# Shaping a minibinder against a phage DUF7831 protein

Our target was a DUF7831 domain-containing protein from unclassified Caudoviricetes, possibly just one domain of it: MPLLFRENIWRVDLQLNRNILFLFGDNEARYGLGGQARECRGEPNAVGVRTKKKPSRDNDAYWSDNKYDKYVEMIDEDFKRAFDHILAGGTVVCPMAKLGSGMSELPTRAPKLYRYIEYKISELGRLGNMIREVDTEISDRYLAQKGILKT

Our starting point was this 70-residue minibinder: MDEIISKYKDSGNSEKIAKIAKRVENNPTLLRLFFLVIKAYEEGDEDLEEYISVLSNLVDFQEKRELKEQ

Here is the predicted structure of the unmutated complex.
Amino acid sequence: MPLLFRENIWRVDLQLNRNILFLFGDNEARYGLGGQARECRGEPNAVGVRTKKKPSRDNDAYWSDNKYDKYVEMIDEDFKRAFDHILAGGTVVCPMAKLGSGMSELPTRAPKLYRYIEYKISELGRLGNMIREVDTEISDRYLAQKGILKT
Amino acid sequence: MDEIISKYKDSGNSEKIAKIAKRVENNPTLLRLFFLVIKAYEEGDEDLEEYISVLSNLVDFQEKRELKEQ
């Protein structure tokens, strides 16, 4: 399965599965071991998707929809590696607790940004499903016969 | 690729397919996904609109990243 959801993700899972990318909720400071970052931060195959400004409960640490376009650019940037990995036939693991739904409080503080993250995860899954339908031998032969894929 | 673009441009059914063909023509990985679009179109597969949507959104995302990096 190209995109997998797991309730429990342990650091040893990242260490034993270097060919798999593991998403976790992150902050703009890329610091701290709260929440999902506890088992992921520091591992080369961990991918932090930013959902708040810093690892704090101060009101100024949270995102809001007032700066939607700015944060969408950050979200897009953080998802790039996951999309490239799926496109290359790799596997990505996402925590079952939705990104931004925990300590970042996105559903209440920034519902548009939360829906955007849901949209990106959905698109990642749909891409993975589509890639599973590709028979590389058949598609490569078809493209070569059409003169599109040079050998 | 120009032959593929011409074929679907004139079909009356799929300007979207022709537009996608032009946007992916130089990327072998995207071309493999585009093969699914063509196959679904030719076979009348009910998943055609899903494949068009997925591929179009992926290409839109990649193009936004390329413009930002320049």

Let's begin with the site. Target residues F83, L87, L127, M130 and I131 formed a hydrophobic patch, bordered by charged residues such as D76, K80, E123, R126 and E133. The binder laid helix 4 across it, while helix 3 reached on toward the target's S139, D140 and Y142.

Nothing here was measured: all structures were computed, and every effect on binding was estimated by evaluating the modelled interface. Each variant was built on, and compared with, the best design up to that point, which I'll call the working design. Mutations always refer to the binder.

## 1. E50T/V54I/L58I

E50T/V54I/L58I ranked far worse than the start. All three positions lay on helix 4. E50 had formed a salt bridge with target R126, V54 had sat against the target's R126, L127 and M130, and L58 against its L87 and L127. The variant could not be placed reliably on the target. Threonine removed a charge, and the isoleucines changed size or branching, but we couldn't separate those effects.

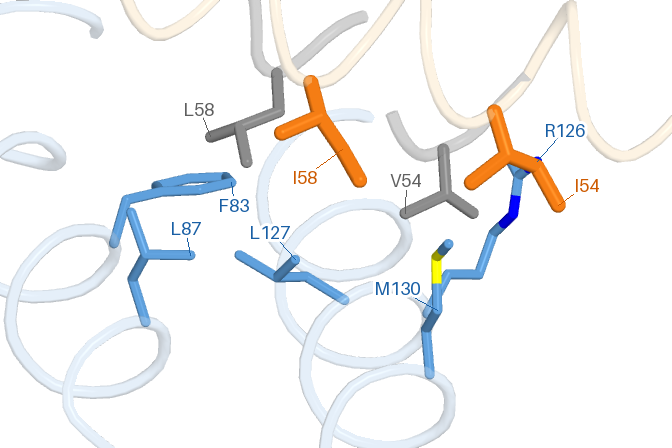
V54I and L58I are overlaid on the earlier pose near target F83, L87, R126, L127 and M130, with old side chains gray, new ones orange and target residues blue. Each close-up shows one of several predicted models, with close polar atoms joined by dashes; the description keeps to bonds found in a majority of the models.

## 2. Q62M

Q62M ranked better and became the working design. On helix 4, glutamine had only grazed target L87, and methionine did the same. Elsewhere, binder I38 met target Y142 and binder F61 reached target K120, while binder L30 lost touch with L87. A nonpolar side chain plausibly suited a leucine neighbour, though so faint a contact hardly explained the gain.

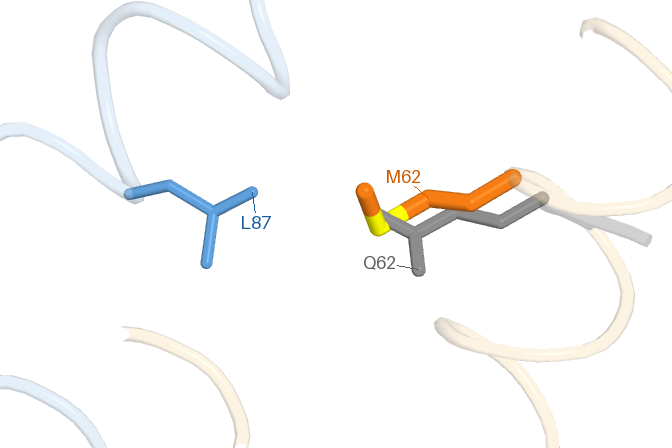
Q62M is shown beside target L87.

## 3. R32Q/E42I/L58R

R32Q/E42I/L58R was predicted to be severely damaging, and we left it behind. No dependable pose emerged. On helix 3, R32 had paired with target D140, while E42 had hydrogen-bonded to target Y142 and paired with K146. Both charges disappeared, and a new one arrived where L58 had rested on target L127. Any of these changes could have contributed.

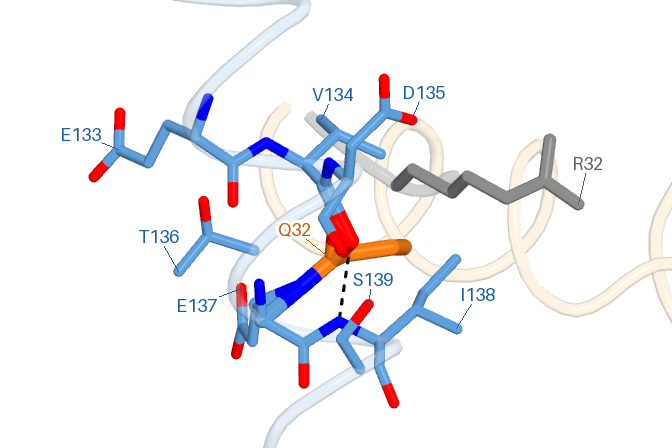
R32Q is shown with target residues E133 through S139.

## 4. D45S/R65E

D45S/R65E was expected to help, so both mutations joined the working design. Loop position 45 had no lasting target contact either way. On helix 4, R65 had paired with target D84 but also lain close to the positive K80. Glutamate instead rested against the target's D76 and K80, near the negative charges of E73 and D76. Binder E42 also lost its salt bridge to target K146. Relief of the repulsion with K80 may have mattered, but this mixed picture didn't settle why the pair helped.

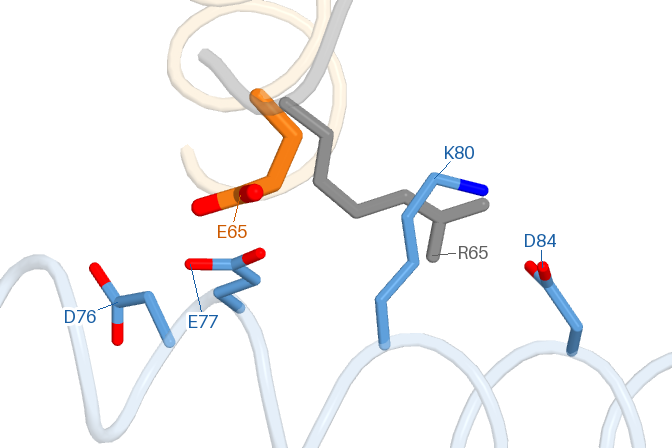
R65E is shown among target D76, E77, K80 and D84.

## 5. S53T/F61M

With S53T/F61M, the design ranked far worse, and neither mutation was kept. On helix 4, S53 had hydrogen-bonded to target R126, whereas threonine just brushed target E123. F61 had spanned the target's D76, K80, F83 and K120, while methionine retained only K80 and F83. Binder E50 lost its salt bridge to R126 too. Perhaps a flexible chain covered this surface less well than a flat ring, although the two mutations weren't tested apart.

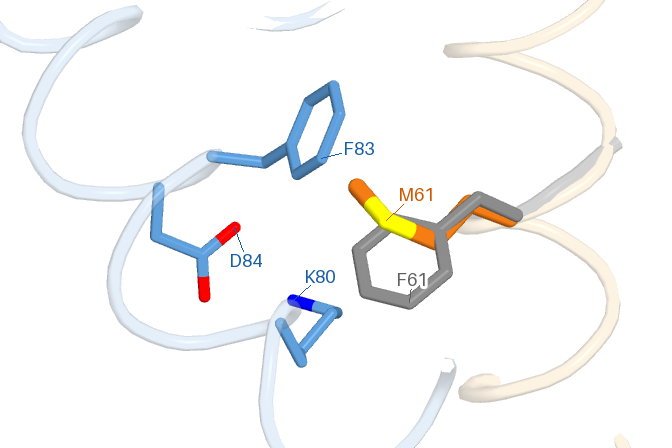
F61M is shown near target K80, F83 and D84, with the old binder overlaid on the new pose.

## 6. I4F

I4F was predicted to be tolerated, with no real gain, so the isoleucine stayed. This helix 1 residue had touched target I148, and phenylalanine reached K146 as well. The edge of the interface apparently had room for a ring but little reward for one.

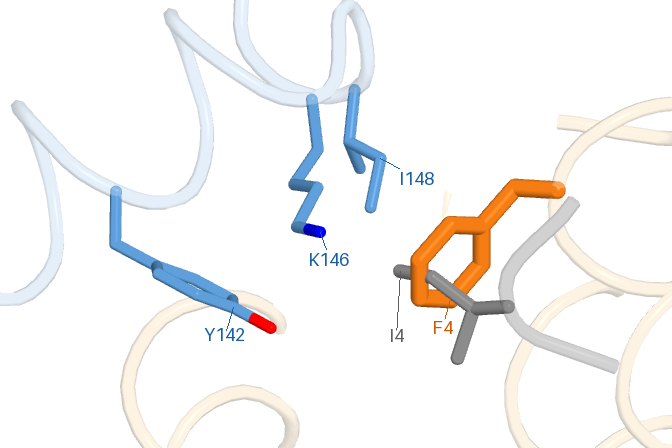
I4F is shown beside target Y142, K146 and I148.

## 7. T29V/V54Y/F61R

T29V/V54Y/F61R was expected to hurt badly and was dropped. T29, on helix 3, had touched target L87, but the variant had no trustworthy pose in which to follow that contact. Tyrosine may have crowded the space V54 had occupied by target L127 and M130. Arginine, meanwhile, brought positive charge where F61 had met the target's K80 and K120. Both were plausible liabilities.

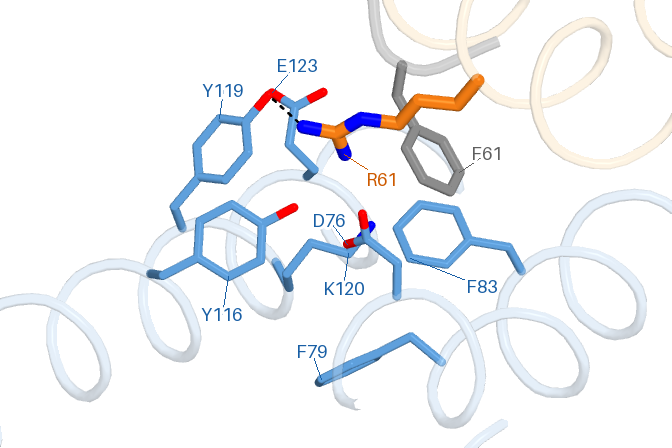
F61R is shown with target residues including D76, F83, K120 and E123.

## 8. E50S/L58Y/F61V

E50S/L58Y/F61V ranked far below the working design, which stood. Serine barely reached target R126, giving up E50's salt bridge, and binder S53 lost its hydrogen bond there. Y58 left target L127 for F83 and L87, and hydrogen-bonded to D84. Valine at 61 kept only target K80. The tyrosine's new interactions seemingly couldn't offset the losses along helix 4.

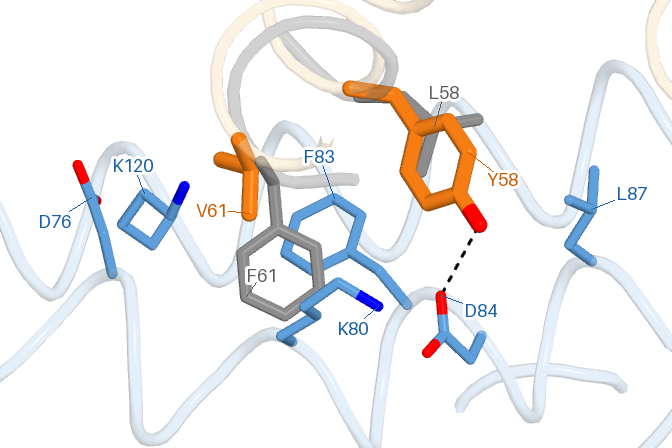
F61V and L58Y are shown near target K80, F83, D84 and L87, with the old binder overlaid on the new pose.

## 9. F35Y/L58I

The prediction for F35Y/L58I was heavy damage, so we kept the working design. On helix 3, F35 had lain against the target's I138, S139 and Y142, and tyrosine traded I138 for L143. Isoleucine at 58 still touched target L127, as leucine had. These modest shifts didn't account for so large a drop.

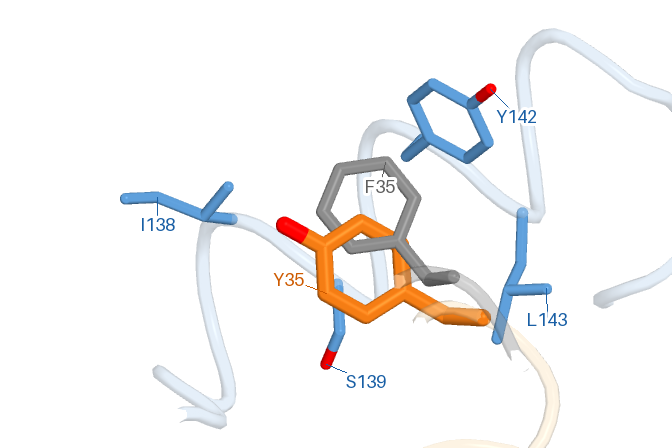
F35Y is shown with target I138, S139, Y142 and L143.

## 10. P28S/F35L/Y51K

P28S/F35L/Y51K ranked about level with the working design and wasn't adopted. On helix 3, serine loosened P28's contact with target L149, and leucine at 35 kept target S139 and Y142 but lost I138. On helix 4, lysine preserved Y51's contact with target M130 and added a salt bridge to E133, although binder D47 now lay near that same negative charge. Gains and losses may have cancelled.

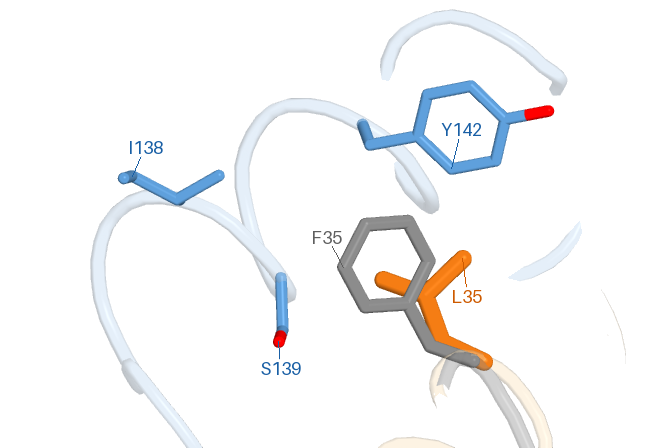
F35L is shown against target I138, S139 and Y142.

## 11. L36Y/V54E

We discarded L36Y/V54E, which ranked far worse. L36, on helix 3, had nestled against the target's M130, E133 and V134, so both mutated positions bordered M130. The variant's placement was too uncertain to read new contacts. Extra bulk at 36 or a charge at 54 could each have disrupted this largely nonpolar packing.

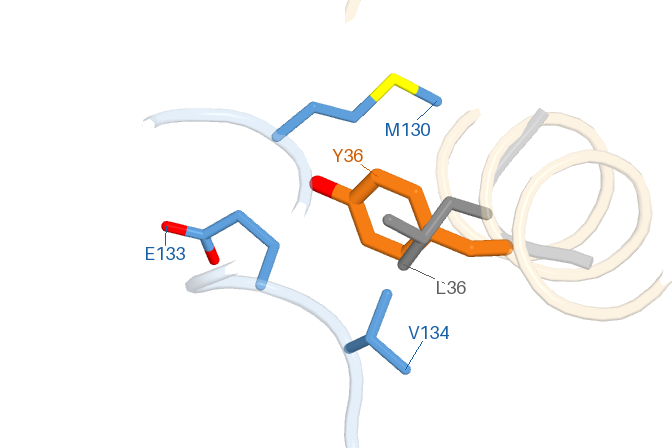
L36Y is overlaid on the earlier pose beside target M130, E133 and V134.

## 12. T29A/I38V/Y51K

T29A/I38V/Y51K was predicted to be advantageous and became the working design. On helix 3, alanine maintained T29's contact with target L87, and valine at 38 skimmed target Y142, where isoleucine had no steady contact. K51 again lay against target M130 and paired with E133. Lysine made chemical sense here, offering a hydrocarbon stem to the methionine and a charged tip to the glutamate. But Y51K had also appeared in variant 10 without a net gain, so the credit belonged to the combination.

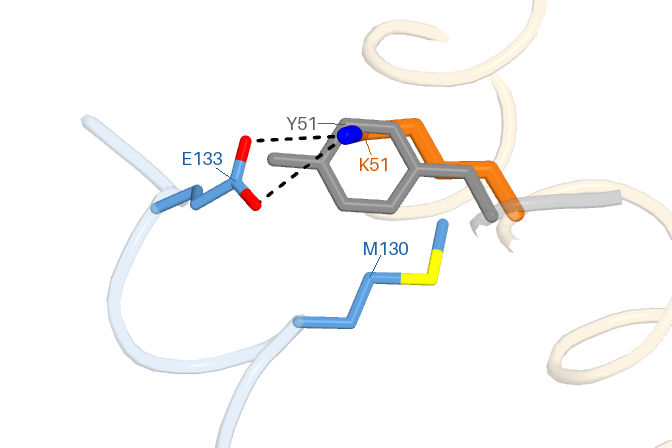
Y51K is shown with target M130 and E133.

## 13. L31I/S53K/V54P

L31I/S53K/V54P ranked far worse and went no further. L31, on helix 3, had touched target I148, and S53 and V54 had both engaged target R126. No convincing pose remained. Lysine would have set a positive charge beside that arginine, and proline, lacking a backbone NH, could have distorted helix 4.

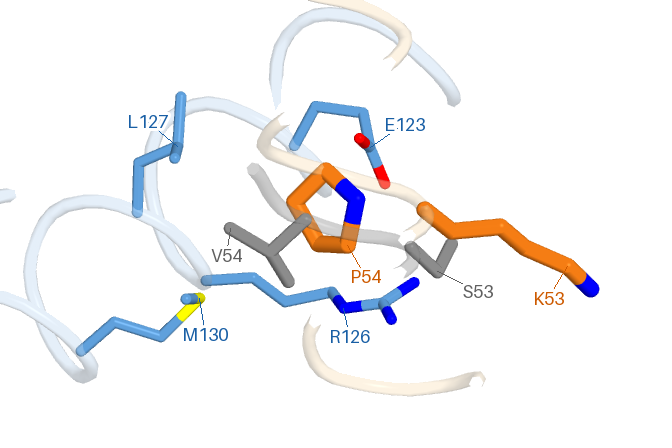
V54P and S53K are shown near target E123, R126, L127 and M130.

## 14. L31W/L58M/F61L

Large damage was predicted for L31W/L58M/F61L, and it was set aside. Tryptophan extended position 31's reach from target I148 to L143 and L149. However, M58 exchanged target L127 for F83, and L61 lost target D76 and K120. Binder E50 and S53 also lost their polar links to target R126. All three replacements were hydrophobic, which suggested that shape mattered as well.

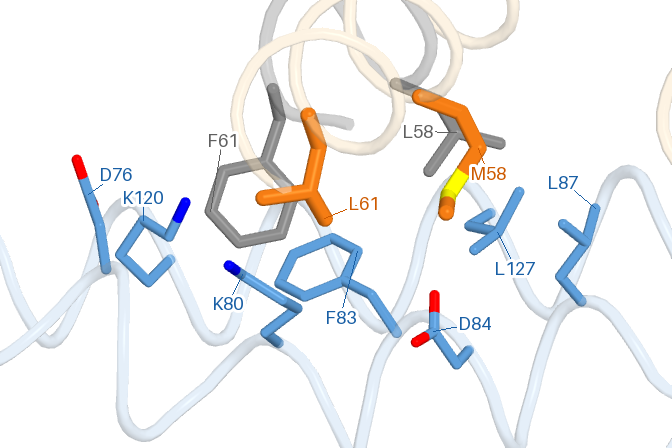
F61L and L58M are shown among target D76, K80, F83, L87, K120 and L127.

## 15. V54D

V54D alone was expected to hurt greatly, so valine stayed. It had fitted against the target's R126, L127 and M130, and with aspartate no reliable pose was found. Even with an arginine nearby, burying a carboxylate against leucine and methionine was probably costly. Given that the variants carrying isoleucine, tyrosine, glutamate or proline here also lost their poses, I'd infer a snug, nonpolar site on a helix that needed to stay intact.

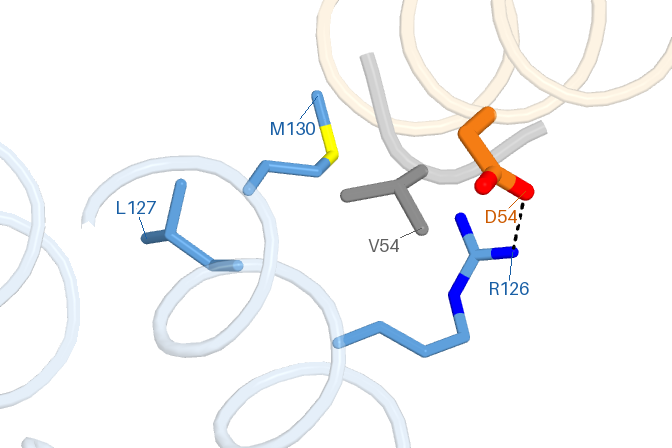
V54D is shown beside target R126, L127 and M130.

## 16. D2E/S53D/E69K

D2E/S53D/E69K left the ranking essentially unchanged and wasn't carried forward. Position 2, on helix 1, stayed clear of the target. Aspartate turned S53's hydrogen bond with target R126 into a salt bridge, but sat near the negative E123. At the end of helix 4, E69 had grazed target K80, and lysine put a like charge beside it. Attraction and repulsion may have balanced.

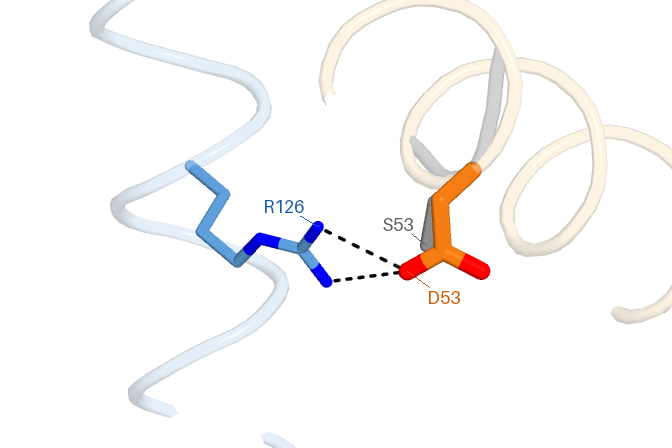
S53D is shown with target R126.

## 17. F35Y

On its own, F35Y was predicted to be tolerated, without benefit, and phenylalanine remained. Tyrosine kept the target's I138, S139 and Y142 while losing L143. That pointed toward L58I as the likelier problem in variant 9, perhaps through its different branching, although the working design had changed in between.

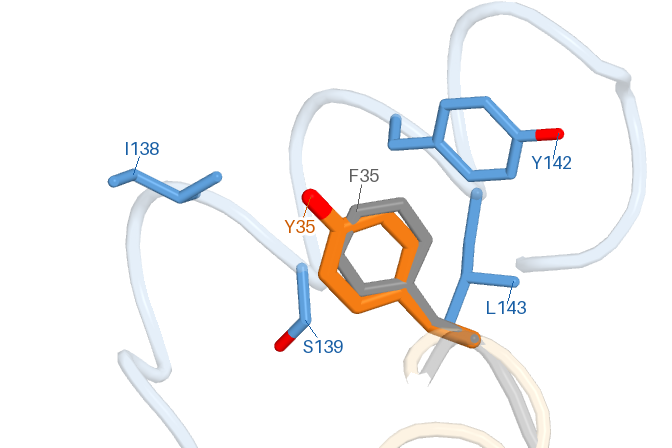
F35Y is shown alongside target I138, S139, Y142 and L143.

## The resulting design

The best design came from variant 12 and carried T29A/I38V/D45S/Y51K/Q62M/R65E. It ranked far better than the start, with a confidently predicted interface.

Here is its sequence: MDEIISKYKDSGNSEKIAKIAKRVENNPALLRLFFLVVKAYEEGSEDLEEKISVLSNLVDFMEKEELKEQ

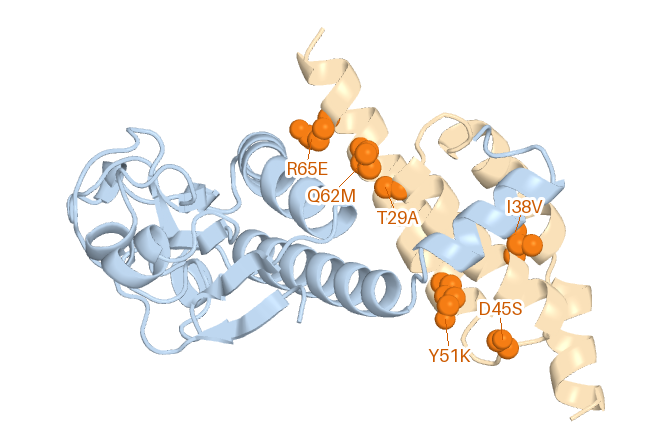
The whole final complex is shown with the target pale blue, the binder pale orange and the side chains changed from the start as orange spheres.

## What this target wants from a binder

The predictions favored preserving the hydrophobic face of binder helix 4: compact V54 against target L127 and M130, L58 against L87 and L127, and aromatic F61 across F83, K80 and K120. Every variant altering one of these ranked far worse, though only position 54 was tested alone. On helix 3, L33 and L36 completed the packing around target M130, while position 35 accepted phenylalanine, tyrosine or, in combination, leucine beside target Y142.

Around that core, the favored designs offered complementary polar partners: E50 and a serine or aspartate at 53 for target R126, K51 for target E133, R32 for target D140, and K64 and K68 for the acidic patch at target E73 and D76. The gains came from changes around the core, with methionine at 62, beside target L87, the only one isolated.

So, on these predictions, keep the core's shapes and explore its rim. Avoid charge, bulk or proline at 54, and be wary of even conservative swaps at 58 and 61.